The target is the probable cyclase otaY from Aspergillus niger.

Target sequence: MDLKSRAETFLTTIVNRRETASIEHYLHPDAQFKHNDLPSMSTAELLAFWPQVLDESPDFRVQILATIAEGLRVWVYSRVEGRLGKGVMDDVHMLEFDGNGLLIRSRGIQREVVEEMEK

Starting nanobody (VHH), numbered sequentially along the chain: EVQLVESGGGLVKPGGSLRLSCAASGFTVSTRGMAWFRQAPGKEREFVSAISSKGFTLYADSVKGRFTISRDNAKNSLYLQMNSLRAEDTAVYYCAAASLRNFWNILEGVGAYWGQGTLVTVSS

The two are predicted to dock like this:
Amino acid sequence: MDLKSRAETFLTTIVNRRETASIEHYLHPDAQFKHNDLPSMSTAELLAFWPQVLDESPDFRVQILATIAEGLRVWVYSRVEGRLGKGVMDDVHMLEFDGNGLLIRSRGIQREVVEEMEK
Amino acid sequence: EVQLVESGGGLVKPGGSLRLSCAASGFTVSTRGMAWFRQAPGKEREFVSAISSKGFTLYADSVKGRFTISRDNAKNSLYLQMNSLRAEDTAVYYCAAASLRNFWNILEGVGAYWGQGTLVTVSS
Repeated sequence: MDLKSRAETFLTTIVNRRETASIEHYLHPDAQFKHNDLPSMSTAELLAFWPQVLDESPDFRVQILATIAEGLRVWVYSRVEGRLGKGVMDDVHMLEFDGNGLLIRSRGIQREVVEEMEK
Repeated sequence: EVQLVESGGGLVKPGGSLRLSCAASGFTVSTRGMAWFRQAPGKEREFVSAISSKGFTLYADSVKGRFTISRDNAKNSLYLQMNSLRAEDTAVYYCAAASLRNFWNILEGVGAYWGQGTLVTVSS
């Protein structure tokens, strides 16, 4: 299985297609997810978290900009728009898969894009 | 006017328990994400626990299994049951409510209404 495509499809399925129930088959039952300074989430917690985010942010969208992979690790750089209370964001998801293509760990970093005024 | 008033802090020995309360006014607690944060002397405020309007709960790793967040809609109040307290739990504990229906931002401590805090001291 192409892990780059699997990682990109996982993210766009959640955010752009808003199909949060269908992503469960991507996830190892013992997975751990960490994004910015949010608490670590289990698989069950992640599946409960995303429906709430999407309800709050009807315009939430992700655009994949670049993806690199090495072995079972995939890093996805994306542009994020429409998160309630935030401007345009840069996002990097650093994903780790097991040998069966299930996501076992992720670390995400998201920050607002700031226009440079003094270059 | 949104107001949050914490109570229940105090001095407790390691291994002990406390229950914090947060009385809310100006909104219904079931309609917003609610959270507890804490700030130890000389440190930045940190996330402890949150509960969404739908009842989904999250805990910081350092308190998971020891602390329980809950709310009572009839009393319009948020609670934090703290068990197996450790010296590291010493802090001022703050109740927070999302200013919008924005569960992600309350987890980050952004765009929230805050109470005045209640001090918890865990000491021999």

All structures and effects on binding described here are computational predictions, not measurements.

Step 1 introduces p.Lys54Arg/p.Asn102Ser into the binder, and predicted affinity increases. In CDR2, Arg54 keeps the lysine's salt bridge to target Asp55 and also lies against target Gln52. In CDR3, Ser102 stays against target Leu84 but trades a hydrogen bond to that residue's backbone for one to target Glu56, which also gains a bond to the backbone of binder Trp104. Either substitution could be responsible, and both enter the baseline, the best design so far.

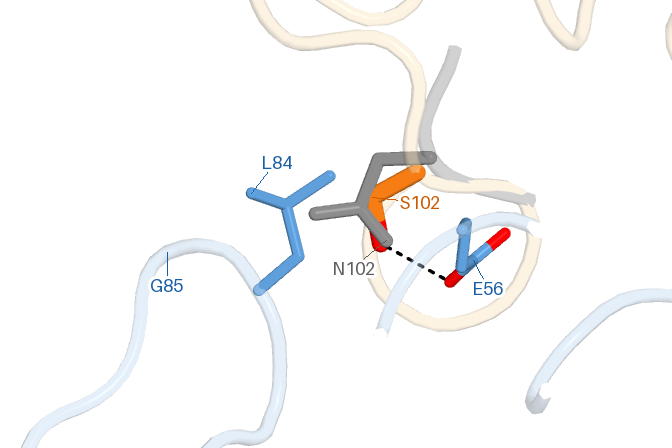
p.Asn102Ser is shown with target Glu56, Leu84 and Gly85, with the old side chain gray, the new one orange and target residues blue. Each close-up shows one of several predicted models, with close polar atoms joined by dashes; the description keeps to bonds found in a majority of the models.

Step 2, p.Thr28Pro/p.Thr31Ser/p.Gly33Ser, leaves predicted affinity about the same. None of these CDR1 positions holds a steady target contact before or after. Elsewhere, binder Glu108 gains a salt bridge to target Lys86 and loses contact with target Leu38. The baseline is unchanged.

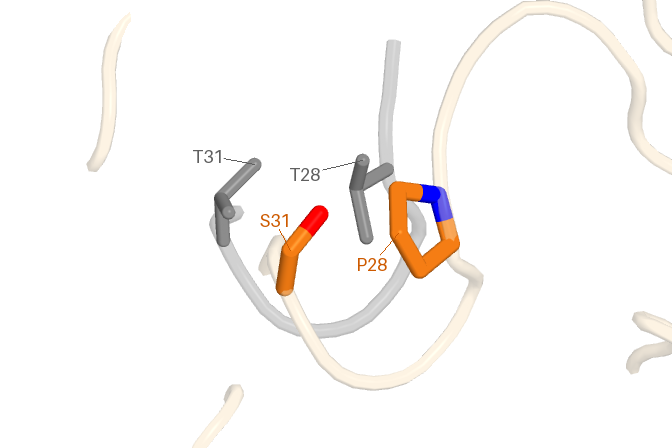
p.Thr28Pro/p.Thr31Ser is shown, with no target residue close enough to draw.

Step 3, p.Ser52His/p.Trp104His, is predicted to be severely damaging. In the baseline, binder Ser52 hydrogen-bonds to target Gln52, and binder Trp104 nestles among target His35, Leu38, Phe49, Trp50, Val53, Phe60 and Arg83. The variant cannot be placed reliably and is discarded. A smaller, more polar histidine probably suits this largely hydrophobic pocket poorly, although added bulk at position 52 may also matter.

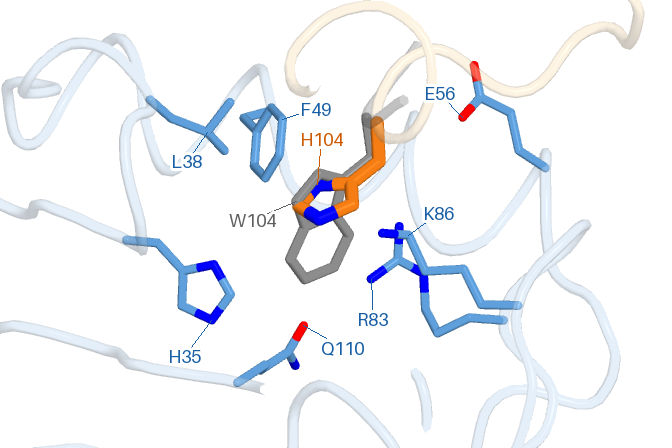
p.Trp104His is shown amid target residues including His35, Leu38, Phe49 and Arg83.

With p.Ser52Thr/p.Phe56Gln in step 4, predicted affinity decreases sharply. Binder Phe56 normally rests on a target helix at Glu45, Ala48, Phe49 and Gln52. Glutamine lacks that broad aromatic face, and a branched threonine might disturb the hydrogen bond to target Gln52. No dependable binding mode emerges to distinguish these explanations, and the baseline stands.

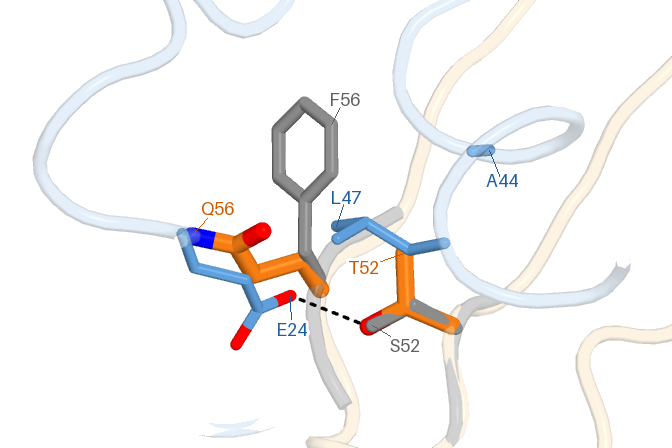
p.Ser52Thr/p.Phe56Gln is shown near target Glu24, Ala44 and Leu47, with the old binder superposed on the new pose.

Step 5 tests p.Ser102Ile/p.Phe103Val/p.Trp104Thr, and the predicted effect is strongly negative. It removes the hydroxyl bonded to target Glu56, the phenyl ring against target Phe49 and Gln52, and the pocket-filling indole. The new arrangement is uncertain, but short branched side chains are unlikely to replace two adjacent aromatics. None is kept.

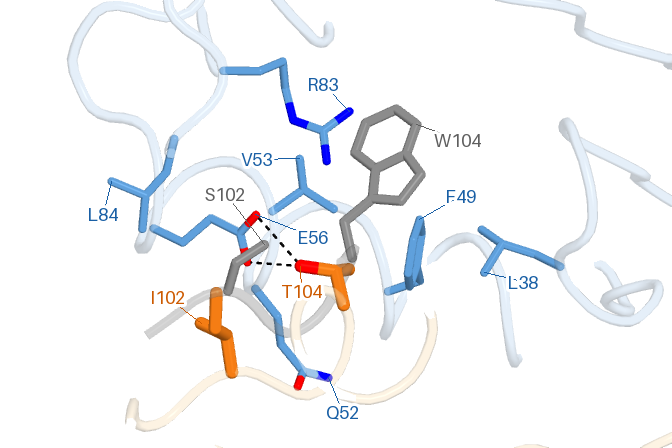
p.Ser102Ile/p.Trp104Thr is shown with target residues including Phe49, Val53, Glu56 and Leu84.

Step 6, p.Arg54Lys/p.Val110Glu, is predicted to be tolerated, without gain. Binder Lys54 retains the salt bridge to target Asp55 but not the packing against target Gln52. Binder Glu110 pairs with target Lys86, which valine only grazed. The effects may cancel or may both be small, and the baseline stays.

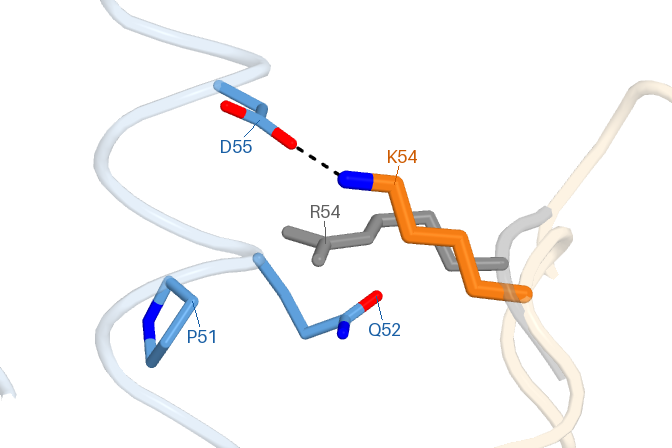
p.Arg54Lys is shown beside target Pro51, Gln52 and Asp55.

In step 7, p.Leu100Glu/p.Ser102Ala/p.Val110Glu, the modelled interface deteriorates. Binder Glu110 again pairs with target Lys86, but positions 100 and 102 give up their packing against target Leu84, and the alanine side chain cannot hydrogen-bond to target Glu56. Binder Leu58 and Lys64 also lose contact with target Glu45. These losses appear to outweigh the new salt bridge, and the set is dropped.

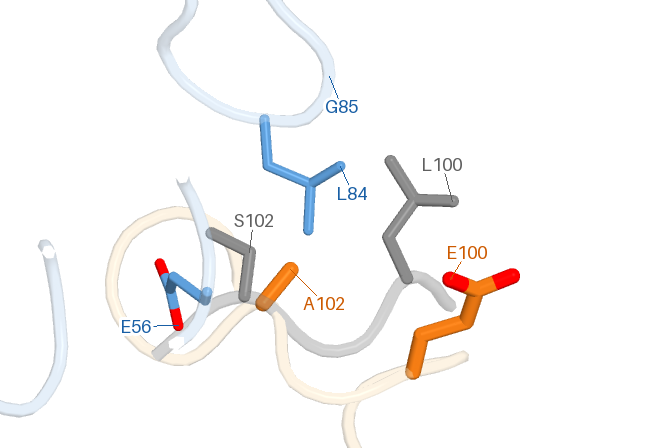
p.Leu100Glu/p.Ser102Ala is shown near target Glu56, Leu84 and Gly85.

Step 8 brings p.Leu58Trp/p.Arg101Asn/p.Asn105Val, and predicted affinity decreases greatly. In the baseline, binder Leu58 fits against target Pro39, Met41 and Glu45, while binder Asn105 hydrogen-bonds to target Arg83 and the backbone of target Leu84. Binder Arg101 is peripheral. Tryptophan may be too large and valine cannot make side-chain hydrogen bonds, but without a reliable complex both explanations are tentative. The baseline is retained.

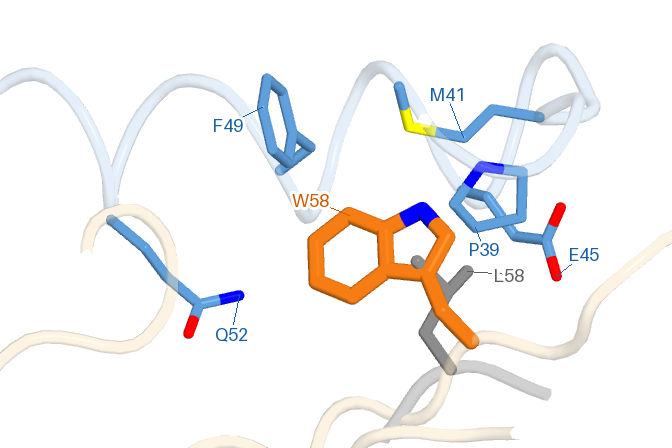
p.Leu58Trp is shown with target Pro39, Met41, Glu45, Phe49 and Gln52.

For step 9, p.Thr28Pro/p.Gly33Ser/p.Val110Glu, the predicted effect is slightly positive. Binder Glu110 turns a glancing contact with target Lys86 into a salt bridge, while the CDR1 positions still make no steady contact. The charge pair is a plausible contributor, although it also formed in steps 6 and 7 without net benefit. All three substitutions join the baseline.

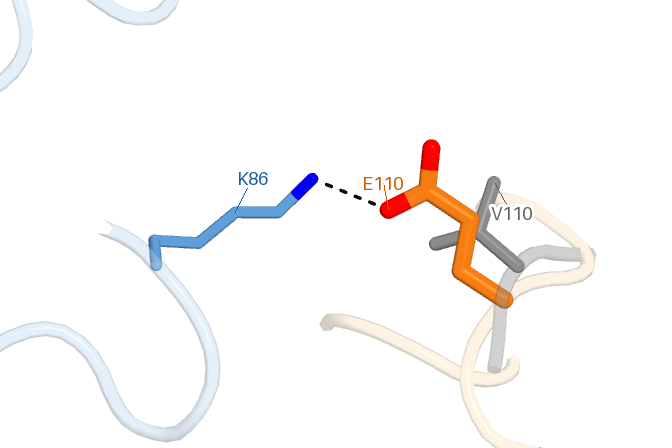
p.Val110Glu is shown beside target Lys86.

Step 10, p.Thr31Ser/p.Ala98Asp/p.Leu100Glu, has a roughly neutral predicted effect. Binder positions 31 and 98 engage no target residue steadily, and Glu100 only brushes target Leu84 and Gly85. The leucine's packing against target Leu84 therefore seems dispensable here. The set is not carried forward.

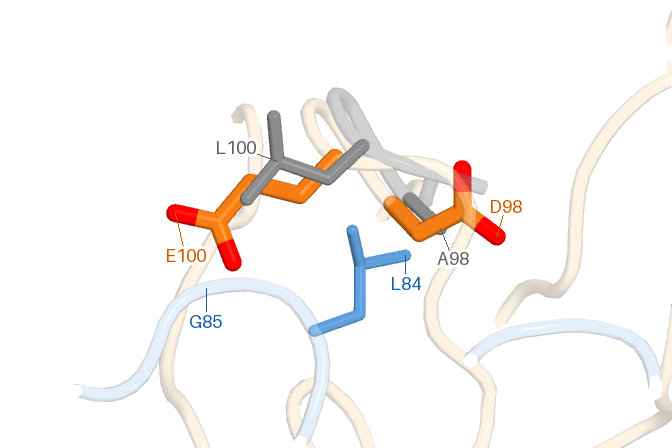
p.Ala98Asp/p.Leu100Glu is shown with target Leu84 and Gly85.

Step 11, p.Leu100Met/p.Arg101Pro/p.Trp104Val, is predicted to be damaging. Binder Pro101 takes over packing against target Leu84 from position 100. Binder Val104 keeps the backbone hydrogen bond to target Glu56 but reaches only Phe49 and Val53 in the target pocket. An underfilled pocket is the likeliest cause, and the baseline holds.

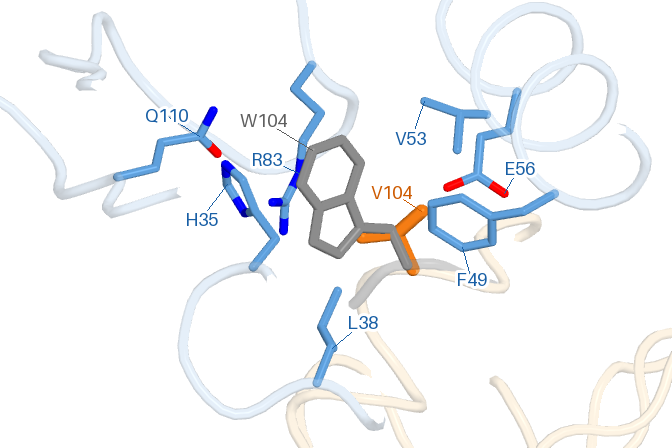
p.Trp104Val is shown amid target residues including Leu38, Phe49, Val53 and Arg83.

With p.Phe56Lys/p.Arg101Tyr/p.Glu108Gln in step 12, the modelled interface deteriorates severely. The binder loses the aromatic ring lying on the target helix and the charge that paired Glu108 with target Arg83. Either loss could matter more than that of binder Arg101, which only skimmed target Glu56. The variant has no trustworthy placement and is set aside.

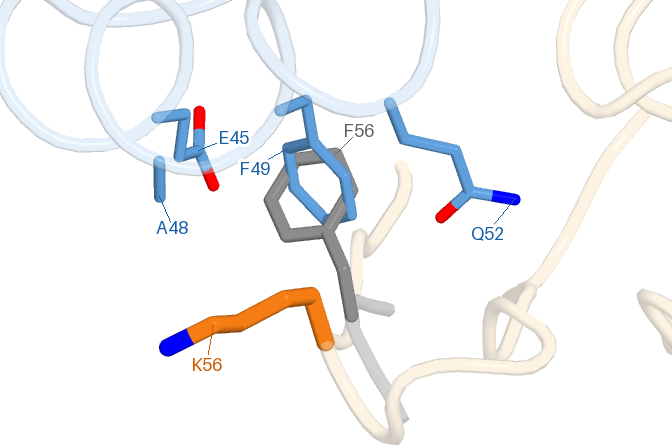
p.Phe56Lys is shown with target Glu45, Ala48, Phe49 and Gln52.

Step 13, p.Ser53Asp/p.Ala98Asp/p.Ile106Leu, is predicted to be advantageous. Binder Asp53, a good hydrogen-bond acceptor, engages target Gln52 where serine had no steady contact. Positions 98 and 106 remain without steady partners, but binder Leu107 now meets target Phe49 and binder Phe103 meets target Gln52, while Trp104 loses target His35 and Gln110. The gain may reflect the new bond or a subtle shift in CDR3, and all three substitutions enter the baseline.

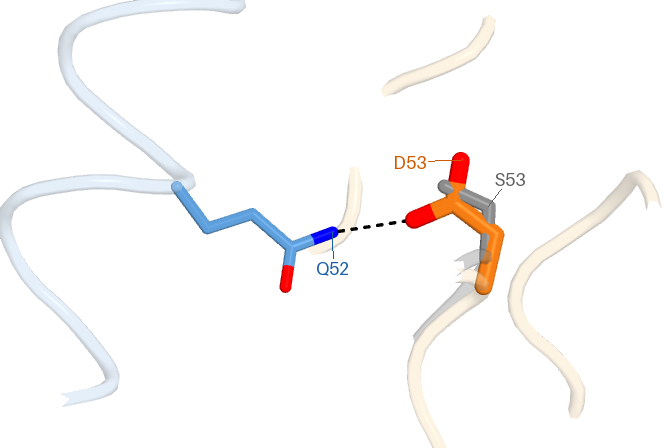
p.Ser53Asp is shown beside target Gln52.

After p.Asp53Gln/p.Arg54His in step 14, predicted affinity is essentially unchanged. Position 53 loses its hydrogen bond to target Gln52, and position 54 its salt bridge to target Asp55. Meanwhile, binder Phe56 regains target Gln52 and binder Ser102 bonds to target Glu56, possibly compensating. Neither lost interaction appears essential, and the baseline is kept.

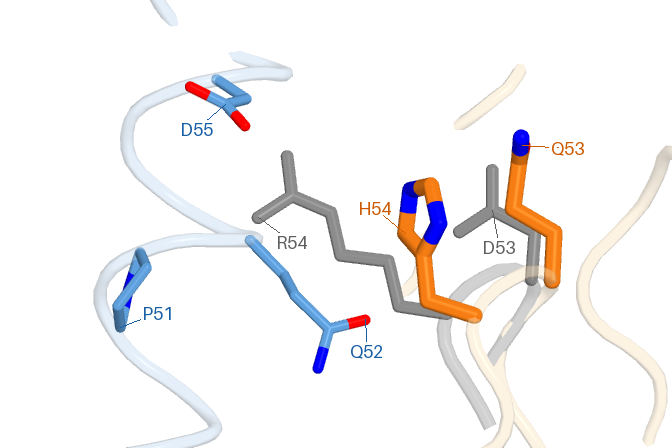
p.Asp53Gln/p.Arg54His is shown with target Pro51, Gln52 and Asp55.

Step 15 applies p.Asp53Ser/p.Ser102Ala/p.Trp104Met, and predicted affinity decreases. Binder Ser53 still bonds to target Gln52, and position 102 remains marginal. Binder Met104 reaches target Leu38, Phe49, Val53 and Arg83 but misses target Trp50 and Phe60, suggesting that a flexible hydrophobic chain only partly replaces the indole. The variant is not adopted.

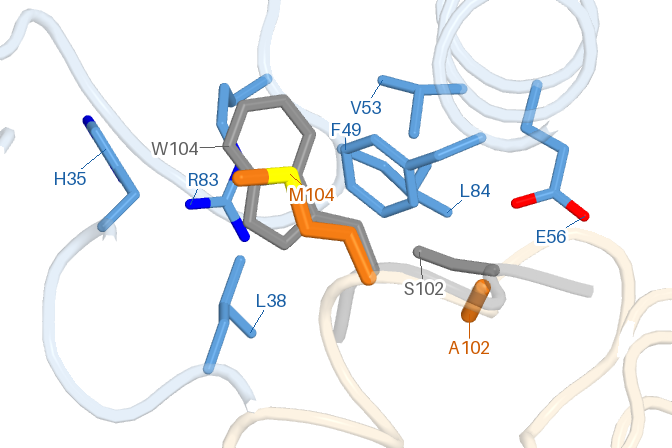
p.Ser102Ala/p.Trp104Met is shown with target residues including Leu38, Phe49, Val53 and Leu84.

In step 16, p.Ser30Asn/p.Arg54Tyr, the predicted effect is slightly negative. Binder position 30 has no steady contact either way. Binder Tyr54 still lies against target Gln52 but offers target Asp55 a hydrogen bond in place of a salt bridge. Since step 14 lost that bridge without net cost, the contacts do not fully explain the dip. The baseline remains.

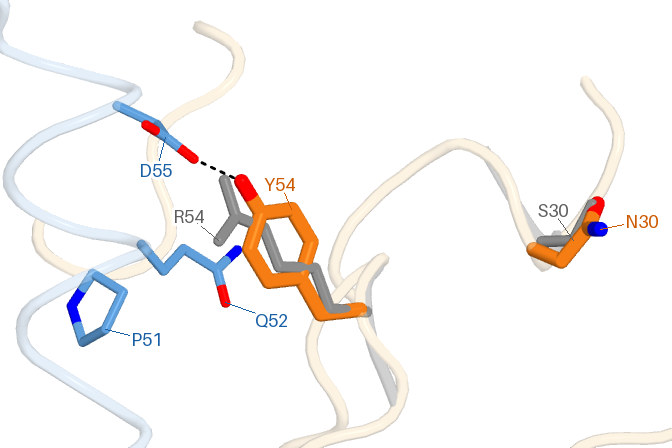
p.Ser30Asn/p.Arg54Tyr is shown with target Pro51, Gln52 and Asp55.

Step 17, p.Leu100Glu/p.Ser102Gly, is predicted to be tolerated, with no real change. Before and after, both binder positions only graze target Leu84, and position 102 also skims target Glu56, so there is probably little to lose. Neither substitution is retained.

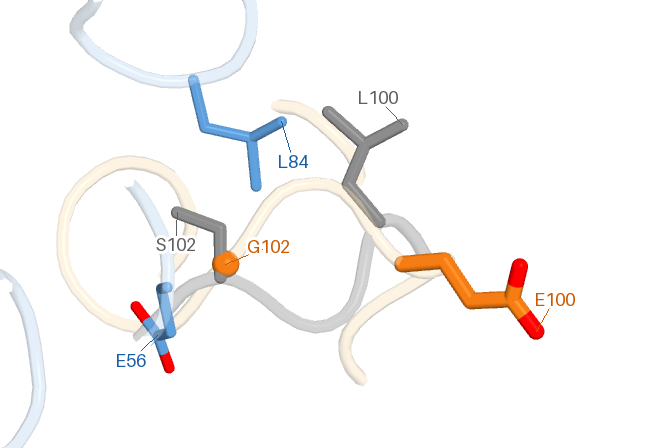
p.Leu100Glu/p.Ser102Gly is shown near target Glu56 and Leu84.

With p.Arg54Trp/p.Ser102Lys/p.Glu110Gln in step 18, the modelled interface deteriorates. Binder Trp54 spreads over target Pro51, Gln52 and Asp55, and binder Lys102 leans on target Leu84. However, the salt bridges from position 54 to target Asp55 and from position 110 to target Lys86 disappear, as does the bond from binder Asn105 to the target backbone at Leu84. The added packing apparently fails to offset these losses, and the baseline stands.

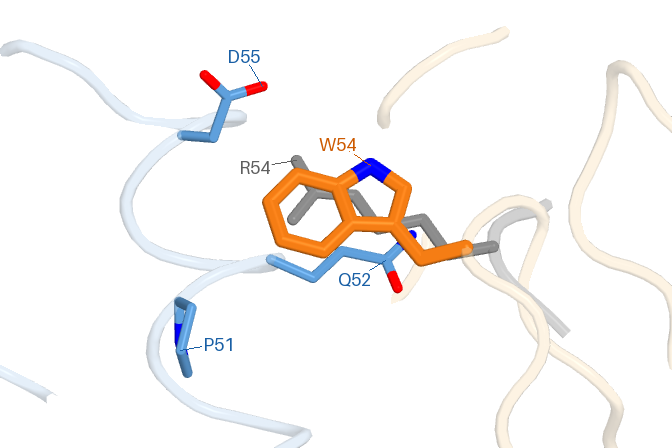
p.Arg54Trp is shown beside target Pro51, Gln52 and Asp55.

The best design overall is that of step 13, carrying p.Thr28Pro/p.Gly33Ser/p.Ser53Asp/p.Lys54Arg/p.Ala98Asp/p.Asn102Ser/p.Ile106Leu/p.Val110Glu. Its interface is modelled with confidence and is predicted to be far better than the starting one.

Final sequence: EVQLVESGGGLVKPGGSLRLSCAASGFPVSTRSMAWFRQAPGKEREFVSAISDRGFTLYADSVKGRFTISRDNAKNSLYLQMNSLRAEDTAVYYCAADSLRSFWNLLEGEGAYWGQGTLVTVSS

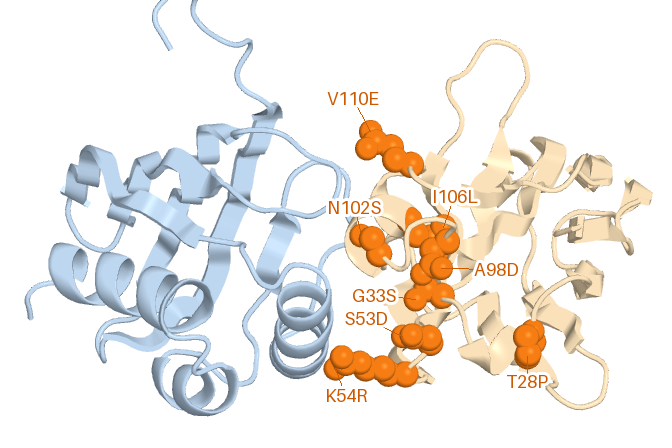
The whole final complex is shown with the target pale blue, the binder pale orange and side chains that differ from the start as orange spheres.

Against otaY, the predictions favor a binder with an aromatic core: Trp104 in the pocket lined by target Leu38, Phe49, Trp50, Val53 and Phe60, with binder Phe56 and Phe103 against the helix bearing target Phe49. Binder Phe47, Leu58 and Leu107 extend this hydrophobic surface toward target Leu38 and Pro39.

Around the core, they favor complementary polar groups. Binder Ser52 and Asp53 bond to target Gln52, and binder Arg54 pairs with target Asp55, though positions 53 and 54 allow some variation. Binder Asn105 and Glu108 engage target Arg83, and binder Glu108 and Glu110 pair with target Lys86. The tested CDR1 positions and the marginal positions 100 and 102 are often permissive.

The clearest thing to avoid is a smaller side chain at position 104, since every variant with one has lower predicted affinity. Combinations that replace binder Phe56 with a polar residue, enlarge Ser52 or Leu58, or remove Phe103, Asn105 or the Glu108 charge are also strongly disfavored, although none of these substitutions is tested alone.